# Mutating a minibinder against a Micrococcales cupin protein

The target is an (S)-ureidoglycine aminohydrolase cupin domain-containing protein from Micrococcales.

Target sequence: MSYRLWAREDLRTGIWEVTPGEFKSTRPGYDEICQILSGSGTITEPDGSSFEIGPGTLFVTPAGWEGHWTIRETVRKMWVVKNVPADAEQ

Starting binder sequence: MSKKKSKKKKIKKPSKSQIKKLQKIEDKLKKATGGKYKGDVSNIAFLDDNGNYNYIPIPEIPDDSEEALKLQQQLLILLLLIYQELRKQ

Backbone model:
């Protein structure tokens, strides 16, 4: 049963979709790995740095991360989150 | 927490003990997927331990089949477990 390989209580996963727009997101107490399946946009971090997202982009947003998202084309994202202890934040 | 846009991300090689742990996770994925997982944990070990690994140019996007999406989710689970293991360094 392949879908239950990581059936741990602190793991969550899904598909996320958002239409064009802007918003802020945070990661309170969990790490998230993201792969963009479709769409386009820009993520800007509090220090002013930014990176482009598009089909295939794969990245991790660690616990405590903040990012401002600018979505230009509807984004579909596959994601997995796993909780972390608060003292694991850096 | 990212601080400055000029800061370069550092990539650390995993320790031998970390490679062994990651290979066990990889073996479980290979068995659970009936051999459809074709990854190599040594390529994944380029995630930095500061959590600022914002882009891997992995060109393979799963097709829309339920089987392909499930396999991709299992790959992402493996990658997140690898990331969390590497953060312990």
């Amino acid at each position: 049963m392949s879908y239950r390989l990581w059936a741990r209580e602190d793991l969550r996963t899904g598909i996320w979709e958002v239409t064009p727009g802007e918003f802020k997101s945070t990661r309170p107490g969990y790490d998230e790995i993201c792969q963009i399946l479709s769409g386009s946009g820009t993520i800007t971090e509090p220090d002013g740095s930014s990176f482009e997202i598009g089909p295939g982009t794969l990245f991790v947003t660690p616990a405590g991360w903040e990012g401002h998202w600018t979505i230009r084309e509807t984004v579909r994202k596959m994601w997995v989150v796993k909780n972390v202890p608060a003292d694991a934040e850096q | 927490m990212s601080k400055k846009k000029s800061k370069k991300k550092k990539i650390k090689k995993p320790s031998k003990s970390q490679i062994k742990k990651l290979q066990k996770i990889e073996d479980k994925l290979k068995k659970a997927t009936g051999g459809k997982y074709k990854g190599d944990v040594s390529n994944i070990a380029f995630l930095d331990d500061n959590g600022n690994y914002n882009y891997i140019p992995i060109p393979e996007i799963p097709d829309d089949s339920e089987e392909a999406l499930k396999l991709q989710q299992q790959l992402l689970i493996l990658l997140l477990l690898i990331y969390q293991e590497l953060r312990k360094q």

All structures here are computer models, and every effect on binding is predicted from them rather than measured.

1. What happens when the starting binder takes leucine in place of Ile56, alanine in place of Ile77 and glutamine in place of Leu80? Computed binding goes down sharply, and the starting design remains the template. In that design, loop residue Ile56 rests on target Leu58. On the binder's second helix, Ile77 meets target Trp6 and Val80, while Leu80 nestles among target Ile33, Val80, Val81 and Lys82. The variant cannot be placed reliably. Smaller or more polar side chains probably suit this greasy surface poorly, though no single mutation can be blamed.

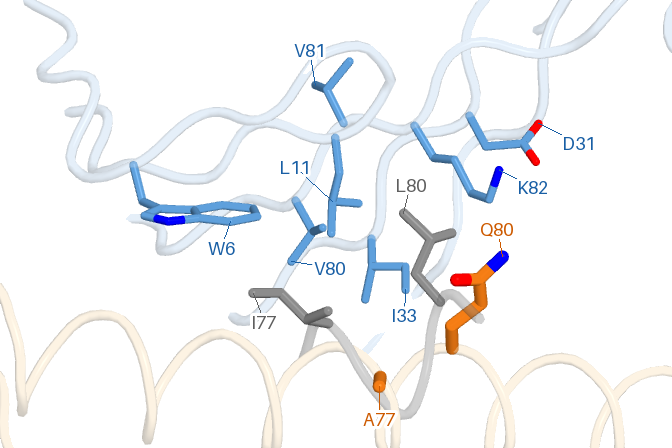
Glutamine in place of Leu80 and alanine in place of Ile77, old side chains gray and new orange, with target residues including Trp6, Ile33 and Val80 in blue. Each close-up shows one of several predicted models, with close polar atoms joined by dashes; only those that persist from model to model count as bonds in the text.

2. How does the binder fare with isoleucine in place of Lys4 and tryptophan in place of Tyr55? The modelled interface improves greatly, and this variant becomes the template. Neither new loop residue holds a steady contact, although Tyr55 lay against target Thr57. The binder shifts, and its Asp63 gains a salt bridge to target Arg76. The benefit may come through this repositioning, since the mutated residues' own contacts do not explain it.

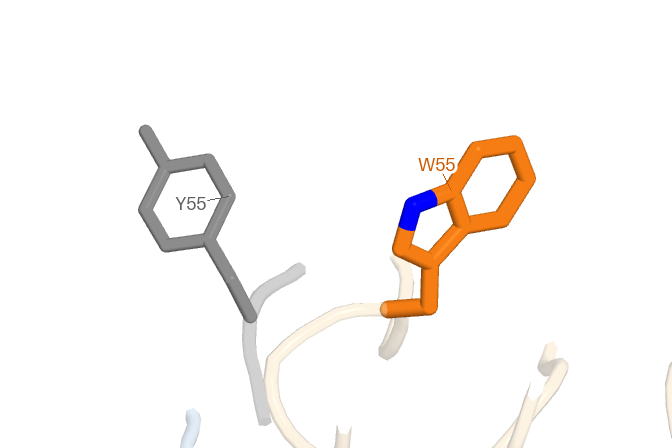
Tryptophan in place of Tyr55, with the old binder laid onto the new pose and no target residue near enough to draw.

3. What comes of tyrosine in place of Ile58, tryptophan in place of Gln72 and valine in place of Gln74? The step is predicted to be very harmful and is dropped. In the template, Ile58 leans on target Leu58 and Gln74 on target Tyr3, while Gln72 hydrogen-bonds to target Gln35 and lies against target Met78. No dependable bound arrangement emerges for the variant. The two large rings may crowd the interface.

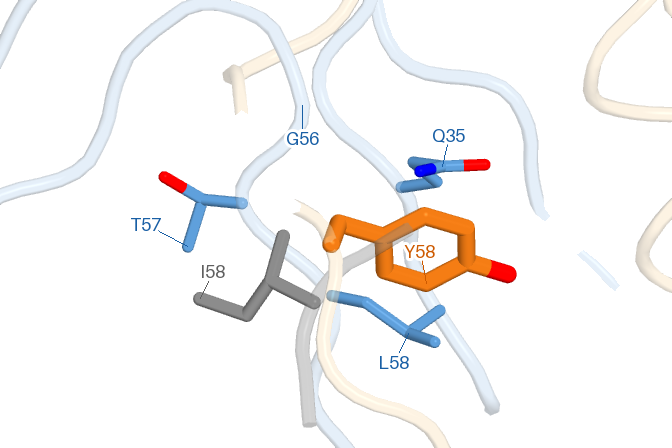
Tyrosine in place of Ile58, overlaid on the earlier pose beside target Gln35, Gly56, Thr57 and Leu58.

4. What about histidine in place of Gln72 and lysine in place of Arg87, both on the second helix? The pair is computed to be unfavorable, so the template stands. His72 keeps the hydrogen bond to target Gln35 and the contact with target Met78, and Lys87 preserves a salt bridge to target Asp31. The binder moves, however. Despite new loop contacts, its Leu76 leaves target Ile33 and Gln35 and its Asp63 salt bridge breaks, which may outweigh the gains.

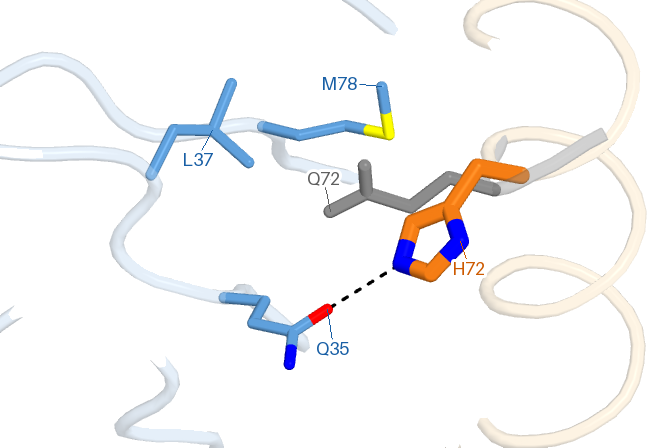
Histidine in place of Gln72, near target Gln35, Leu37 and Met78.

5. What is the effect of leucine in place of Lys5 and phenylalanine in place of Ile61? Computed binding stays about level, and neither loop mutation is kept. Binder position 5 has no lasting contact with either side chain. Ile61 only grazes target Gln35, whereas Phe61 settles on target Leu37, so an added hydrophobic contact does not guarantee a gain.

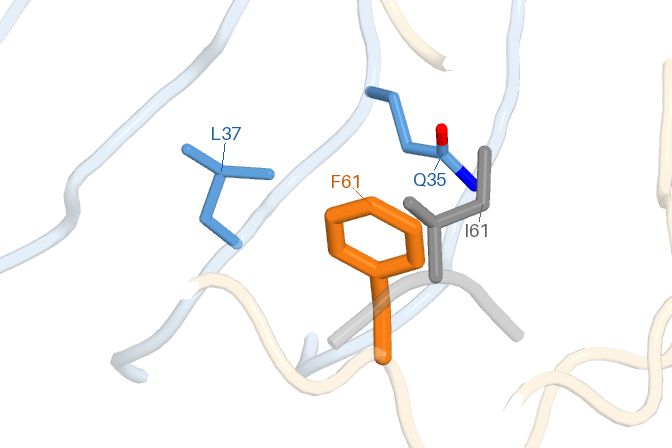
Phenylalanine in place of Ile61, beside target Gln35 and Leu37.

6. How does the template respond to glutamine in place of Ile25 and histidine in place of Leu80? The modelled interface deteriorates badly, and both are discarded. Ile25, on the first helix, has no regular partner on the target, while Leu80 fills the patch around target Ile33 and Val80. The variant finds no convincing position. A polar ring probably replaces leucine poorly there, although losing Ile25 could also disturb the binder's own fold.

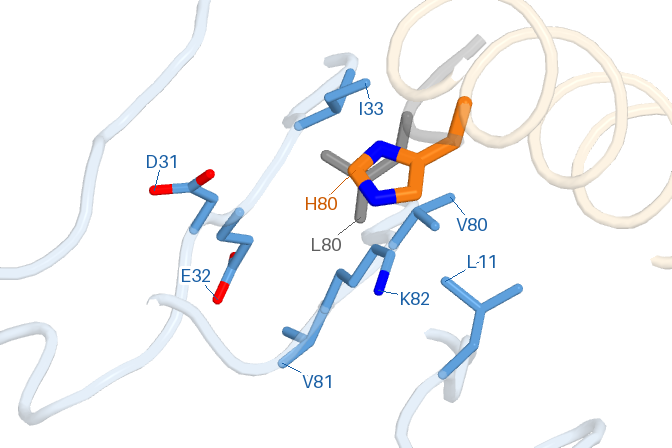
Histidine in place of Leu80, among target residues including Ile33, Val80, Val81 and Lys82.

7. What follows from lysine in place of Tyr53 and glutamate in place of Leu81? The step is predicted to be harmless, with no gain to carry forward. In the loop, Tyr53's contact with target Val60 gives way to a glancing one between Lys53 and target Phe59. On the helix, Glu81 loses target Leu5 but stays against target Lys82, whose positive charge may help accommodate it.

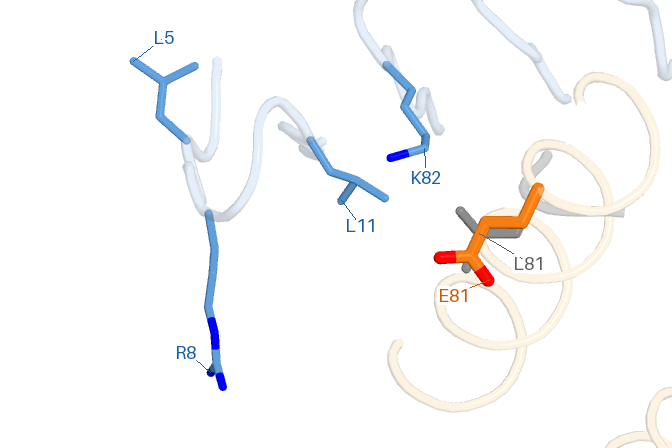
Glutamate in place of Leu81, with target Leu5, Arg8, Leu11 and Lys82.

8. What if the second helix carries isoleucine in place of Gln73, methionine in place of Ile77 and aspartate in place of Leu78? Computed binding goes down, and the template is retained. In a shifted pose, Ile73 adds target Tyr3 and Trp6 to the old contacts with target Thr13 and Met78, and Met77 extends to target Leu11 and Thr13. Asp78 gives up target Leu5 and only brushes target Arg8. Reaching more residues need not mean a better fit, though the three effects cannot be separated.

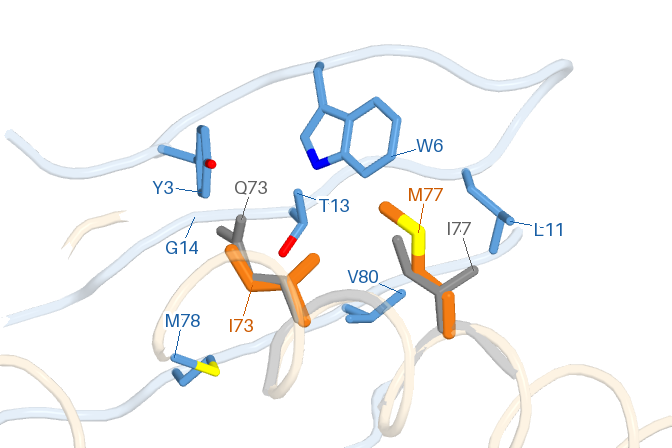
Isoleucine in place of Gln73 and methionine in place of Ile77, with target residues including Tyr3, Trp6, Leu11 and Thr13.

9. Where do methionine in place of Leu76, alanine in place of Leu78 and arginine in place of Tyr83 lead? They are computed to be strongly unfavorable and are set aside. Met76 keeps leucine's contacts with target Ile33, Gln35 and Met78 and spreads to target Cys34, Trp79 and Val80. Ala78 loses target Leu5. Arg83 retains target Val60 but loses target Asp31, despite their opposite charges. Trading a leucine and a flat ring for flexible chains may cost more than the extra reach repays.

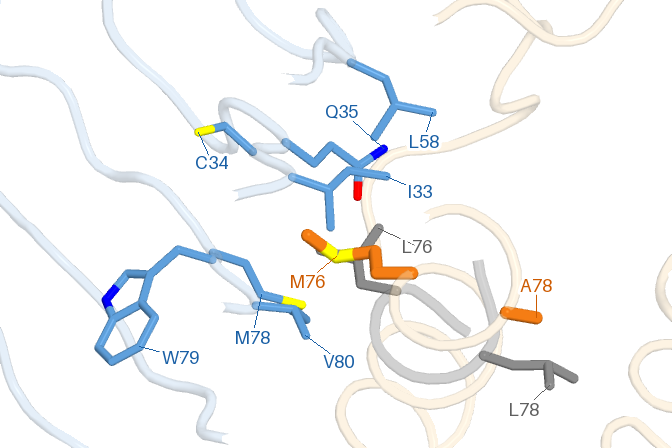
Methionine in place of Leu76 and alanine in place of Leu78, with target residues including Ile33, Gln35 and Met78.

10. How do alanine in place of Ile77 and isoleucine in place of Leu78 perform? Computed binding goes down steeply, leaving the template as it is. Ala77 still touches target Trp6 and Val80, but Ile78 lacks leucine's contact with target Leu5. The binder slides, gaining loop contacts and losing the salt bridge from its Asp63. A lone methyl group probably covers the target's tryptophan and valine too thinly, which agrees with step 1, although alanine is isolated in neither.

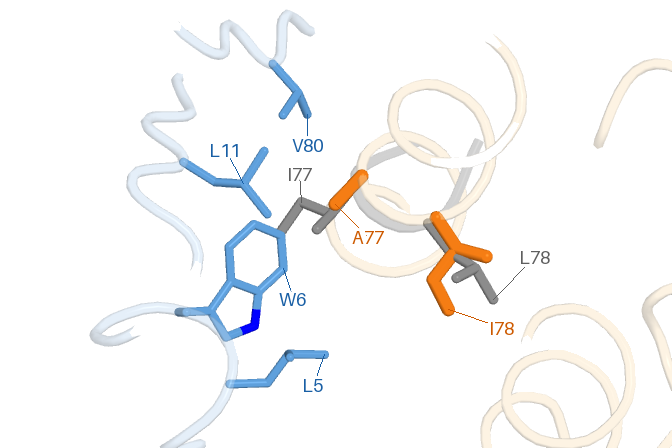
Alanine in place of Ile77 and isoleucine in place of Leu78, near target Leu5, Trp6, Leu11 and Val80.

11. What results from methionine in place of Ile77 and phenylalanine in place of Arg87? The pair is predicted to be very harmful and is not adopted. Met77 again adds target Leu11 and Thr13 to its contacts, while uncharged Phe87 forfeits the salt bridge to target Asp31. As the pose changes, binder Tyr83 also leaves that aspartate. These losses plausibly contribute, but methionine may share the blame.

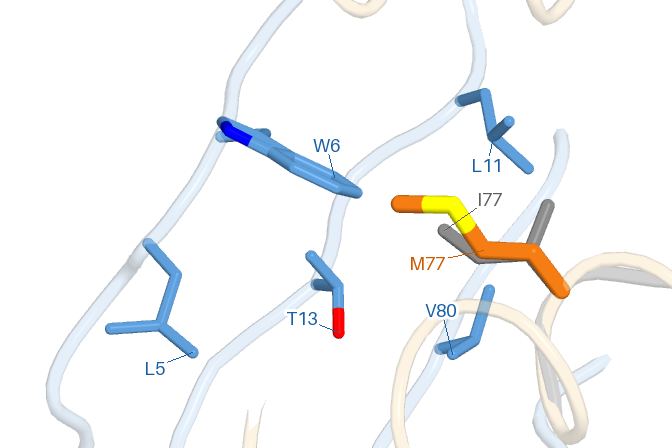
Methionine in place of Ile77, with target Leu5, Trp6, Leu11, Thr13 and Val80.

12. What do lysine in place of Tyr53 and glutamate in place of Leu78 do? The modelled interface is about as good as before, and the template stays. Lys53 lets go of target Val60 and Glu78 of target Leu5, and neither finds another steady partner. Both original contacts therefore look dispensable, which suggests that the losses in steps 8 to 10 arise mainly outside binder position 78.

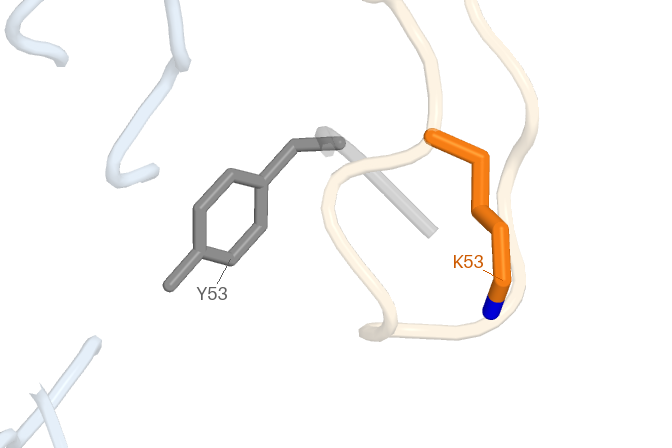
Lysine in place of Tyr53, with the old binder superposed on the new pose and no target residue within drawing range.

13. What happens with methionine in place of Ile56 and phenylalanine in place of Gln72? The step is computed to be highly unfavorable and is rejected. Ile56 has no stable contact in the template, whereas Gln72 hydrogen-bonds to target Gln35. Phenylalanine's side chain cannot make that bond, so it is the likelier culprit, but the variant's placement is too uncertain to show its contacts.

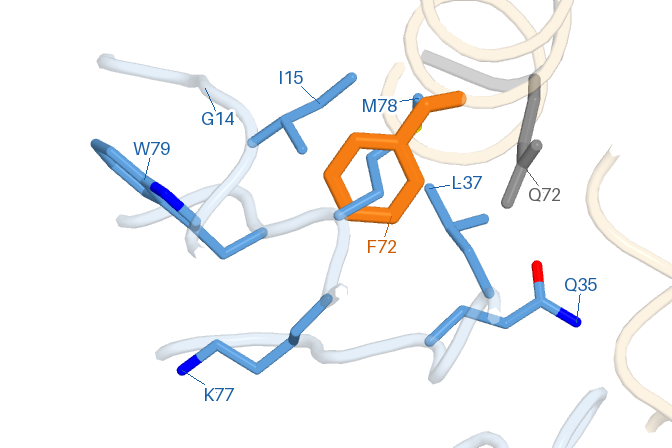
Phenylalanine in place of Gln72, overlaid on the earlier pose near target residues including Ile15, Gln35 and Met78.

14. How does the second helix take threonine in place of Gln73 and phenylalanine in place of Tyr83? Computed binding is essentially unchanged, and the template is kept. The shorter Thr73 holds target Thr13 but loses target Met78. Phe83 keeps target Asp31 and Val60 and adds target Pro62, suggesting that the ring matters more than the hydroxyl. Binder Ile77 picks up target Thr13, and binder Asp63 loses its salt bridge without an evident net cost.

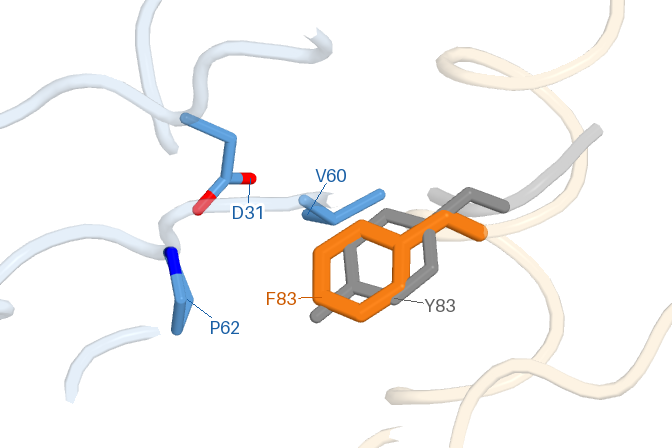
Phenylalanine in place of Tyr83, beside target Asp31, Val60 and Pro62.

15. What if the loop has isoleucine in place of Pro57 and valine in place of Ile58? The mutations are predicted to be harmless but offer no advantage, so neither is retained. Ile57 skims target Gly56, where proline had no steady contact. The smaller Val58 exchanges packing against target Leu58 for faint contacts with target Gln35, Pro55 and Gly56. This stretch seems to tolerate modest aliphatic changes.

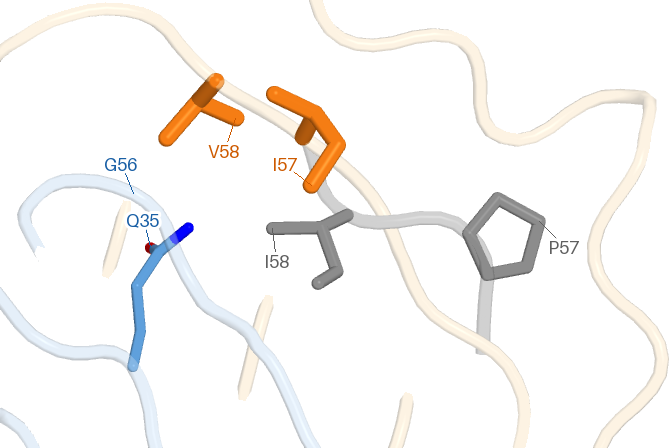
Valine in place of Ile58 and isoleucine in place of Pro57, with the old binder laid onto the new pose by target Gln35 and Gly56.

16. What is the outcome of isoleucine in place of Tyr53, proline in place of Ile58 and isoleucine in place of Leu79? The modelled interface deteriorates severely, and the template holds. Ile79 still meets target Ile33, but Ile53 loses target Val60 and Pro58 loses target Leu58. The binder shifts and its Asp63 salt bridge disappears. Because similar contact losses are tolerated in earlier steps, the cause may be proline's constrained backbone or isoleucine's branching within the helix.

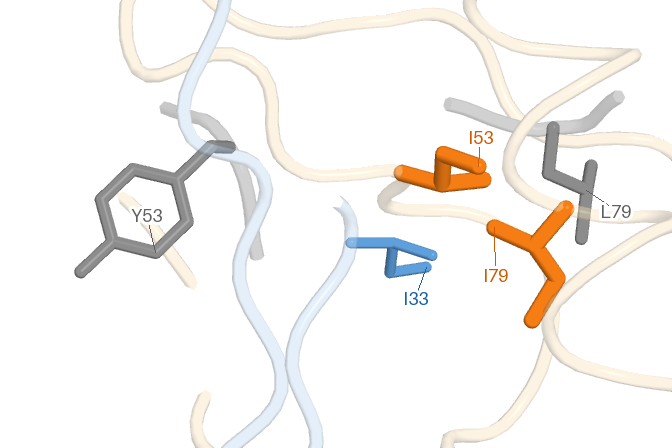
Isoleucine in place of both Tyr53 and Leu79, with the old binder superposed on the new pose and target Ile33 drawn.

17. What comes of isoleucine in place of Glu60, tyrosine in place of Asp64 and histidine in place of Gln72? Computed binding goes up, and all three enter the template. Glu60 had no steady partner, but Ile60 lies across target Gln35, Leu37, Pro55 and Gly56. Tyr64 newly grazes target Leu37 and Met78, and His72 preserves glutamine's contacts. Binder Ile58 gains a backbone hydrogen bond to target Gln35 and binder Leu69 reaches target Ile15, while binder Asp63 and Leu76 part from target Arg76 and Gln35, respectively. The new hydrophobic packing of Ile60 is a plausible source of the gain, though it is not tested alone.

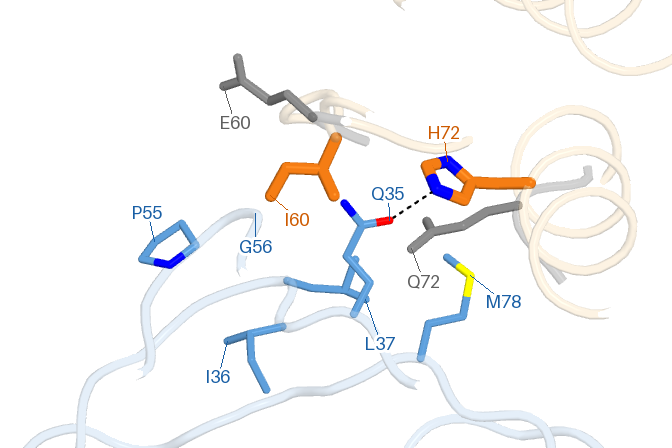
Isoleucine in place of Glu60 and histidine in place of Gln72, with target residues including Gln35, Leu37, Pro55 and Met78.

18. How does this template fare with tyrosine in place of Ile56, arginine in place of His72 and isoleucine in place of Leu81? The step is predicted to be harmful and is not kept. Local contacts hardly change: Tyr56 brushes target Leu58, Arg72 bonds to target Gln35 and rests on target Met78, and Ile81 meets target Lys82. As the pose shifts, binder Gln73 gains a hydrogen bond to target Thr13 and binder Leu69 leaves target Ile15. These contacts do not clearly explain the decline.

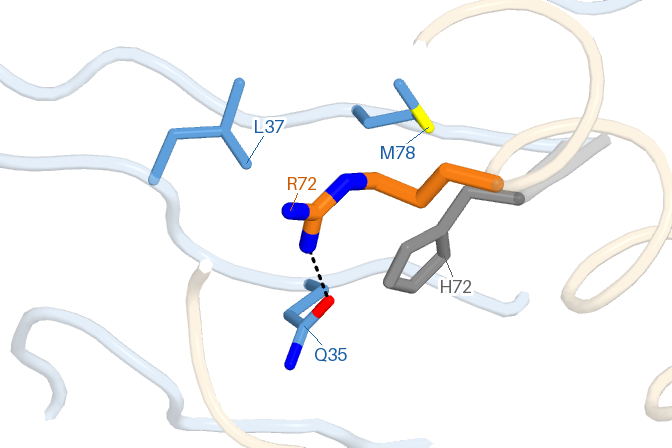
Arginine in place of His72, near target Gln35, Leu37 and Met78.

The best design overall comes from step 17 and carries the new residues Ile4, Trp55, Ile60, Tyr64 and His72. Its interface is modelled with confidence, and its predicted binding is far better than that of the starting design.

Final binder sequence: MSKIKSKKKKIKKPSKSQIKKLQKIEDKLKKATGGKYKGDVSNIAFLDDNGNYNWIPIPIIPDYSEEALKLHQQLLILLLLIYQELRKQ

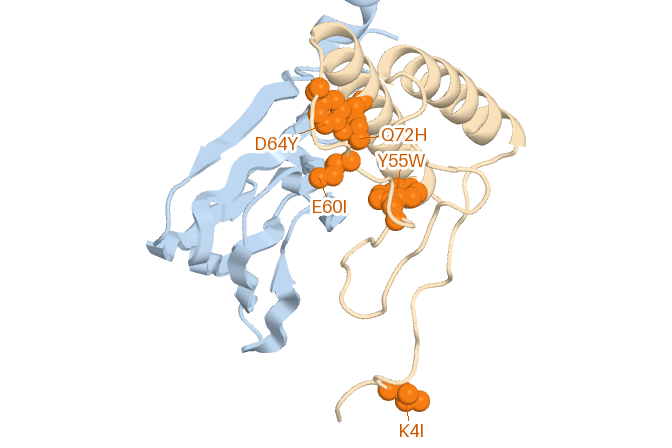
The whole final complex, with the target pale blue, the binder pale orange and the side chains that differ from the start as orange spheres.

The predictions favor a binder helix that lays Leu76, Ile77, Leu79 and Leu80 over the target's hydrophobic Trp6, Ile33, Met78 and Val80. At one end, they favor glutamine or histidine at binder position 72, hydrogen-bonded to target Gln35. At the other, the favored designs keep an aromatic ring at binder position 83 against target Val60, along with polar Gln84 and Arg87, which can pair with target Asp31. In the binder's loop, Trp55 and Ile58 end up covering target Leu58, and Ile60 sits by target Leu37 and Pro55. Binder positions 53, 78 and 81 accept the charged residues tried in steps 7 and 12.

Since mutations come in groups, what to avoid is inferred. The predictions disfavor binders with a polar residue at 80, alanine or methionine at 77, phenylalanine or tryptophan at 72, or tyrosine or proline at 58.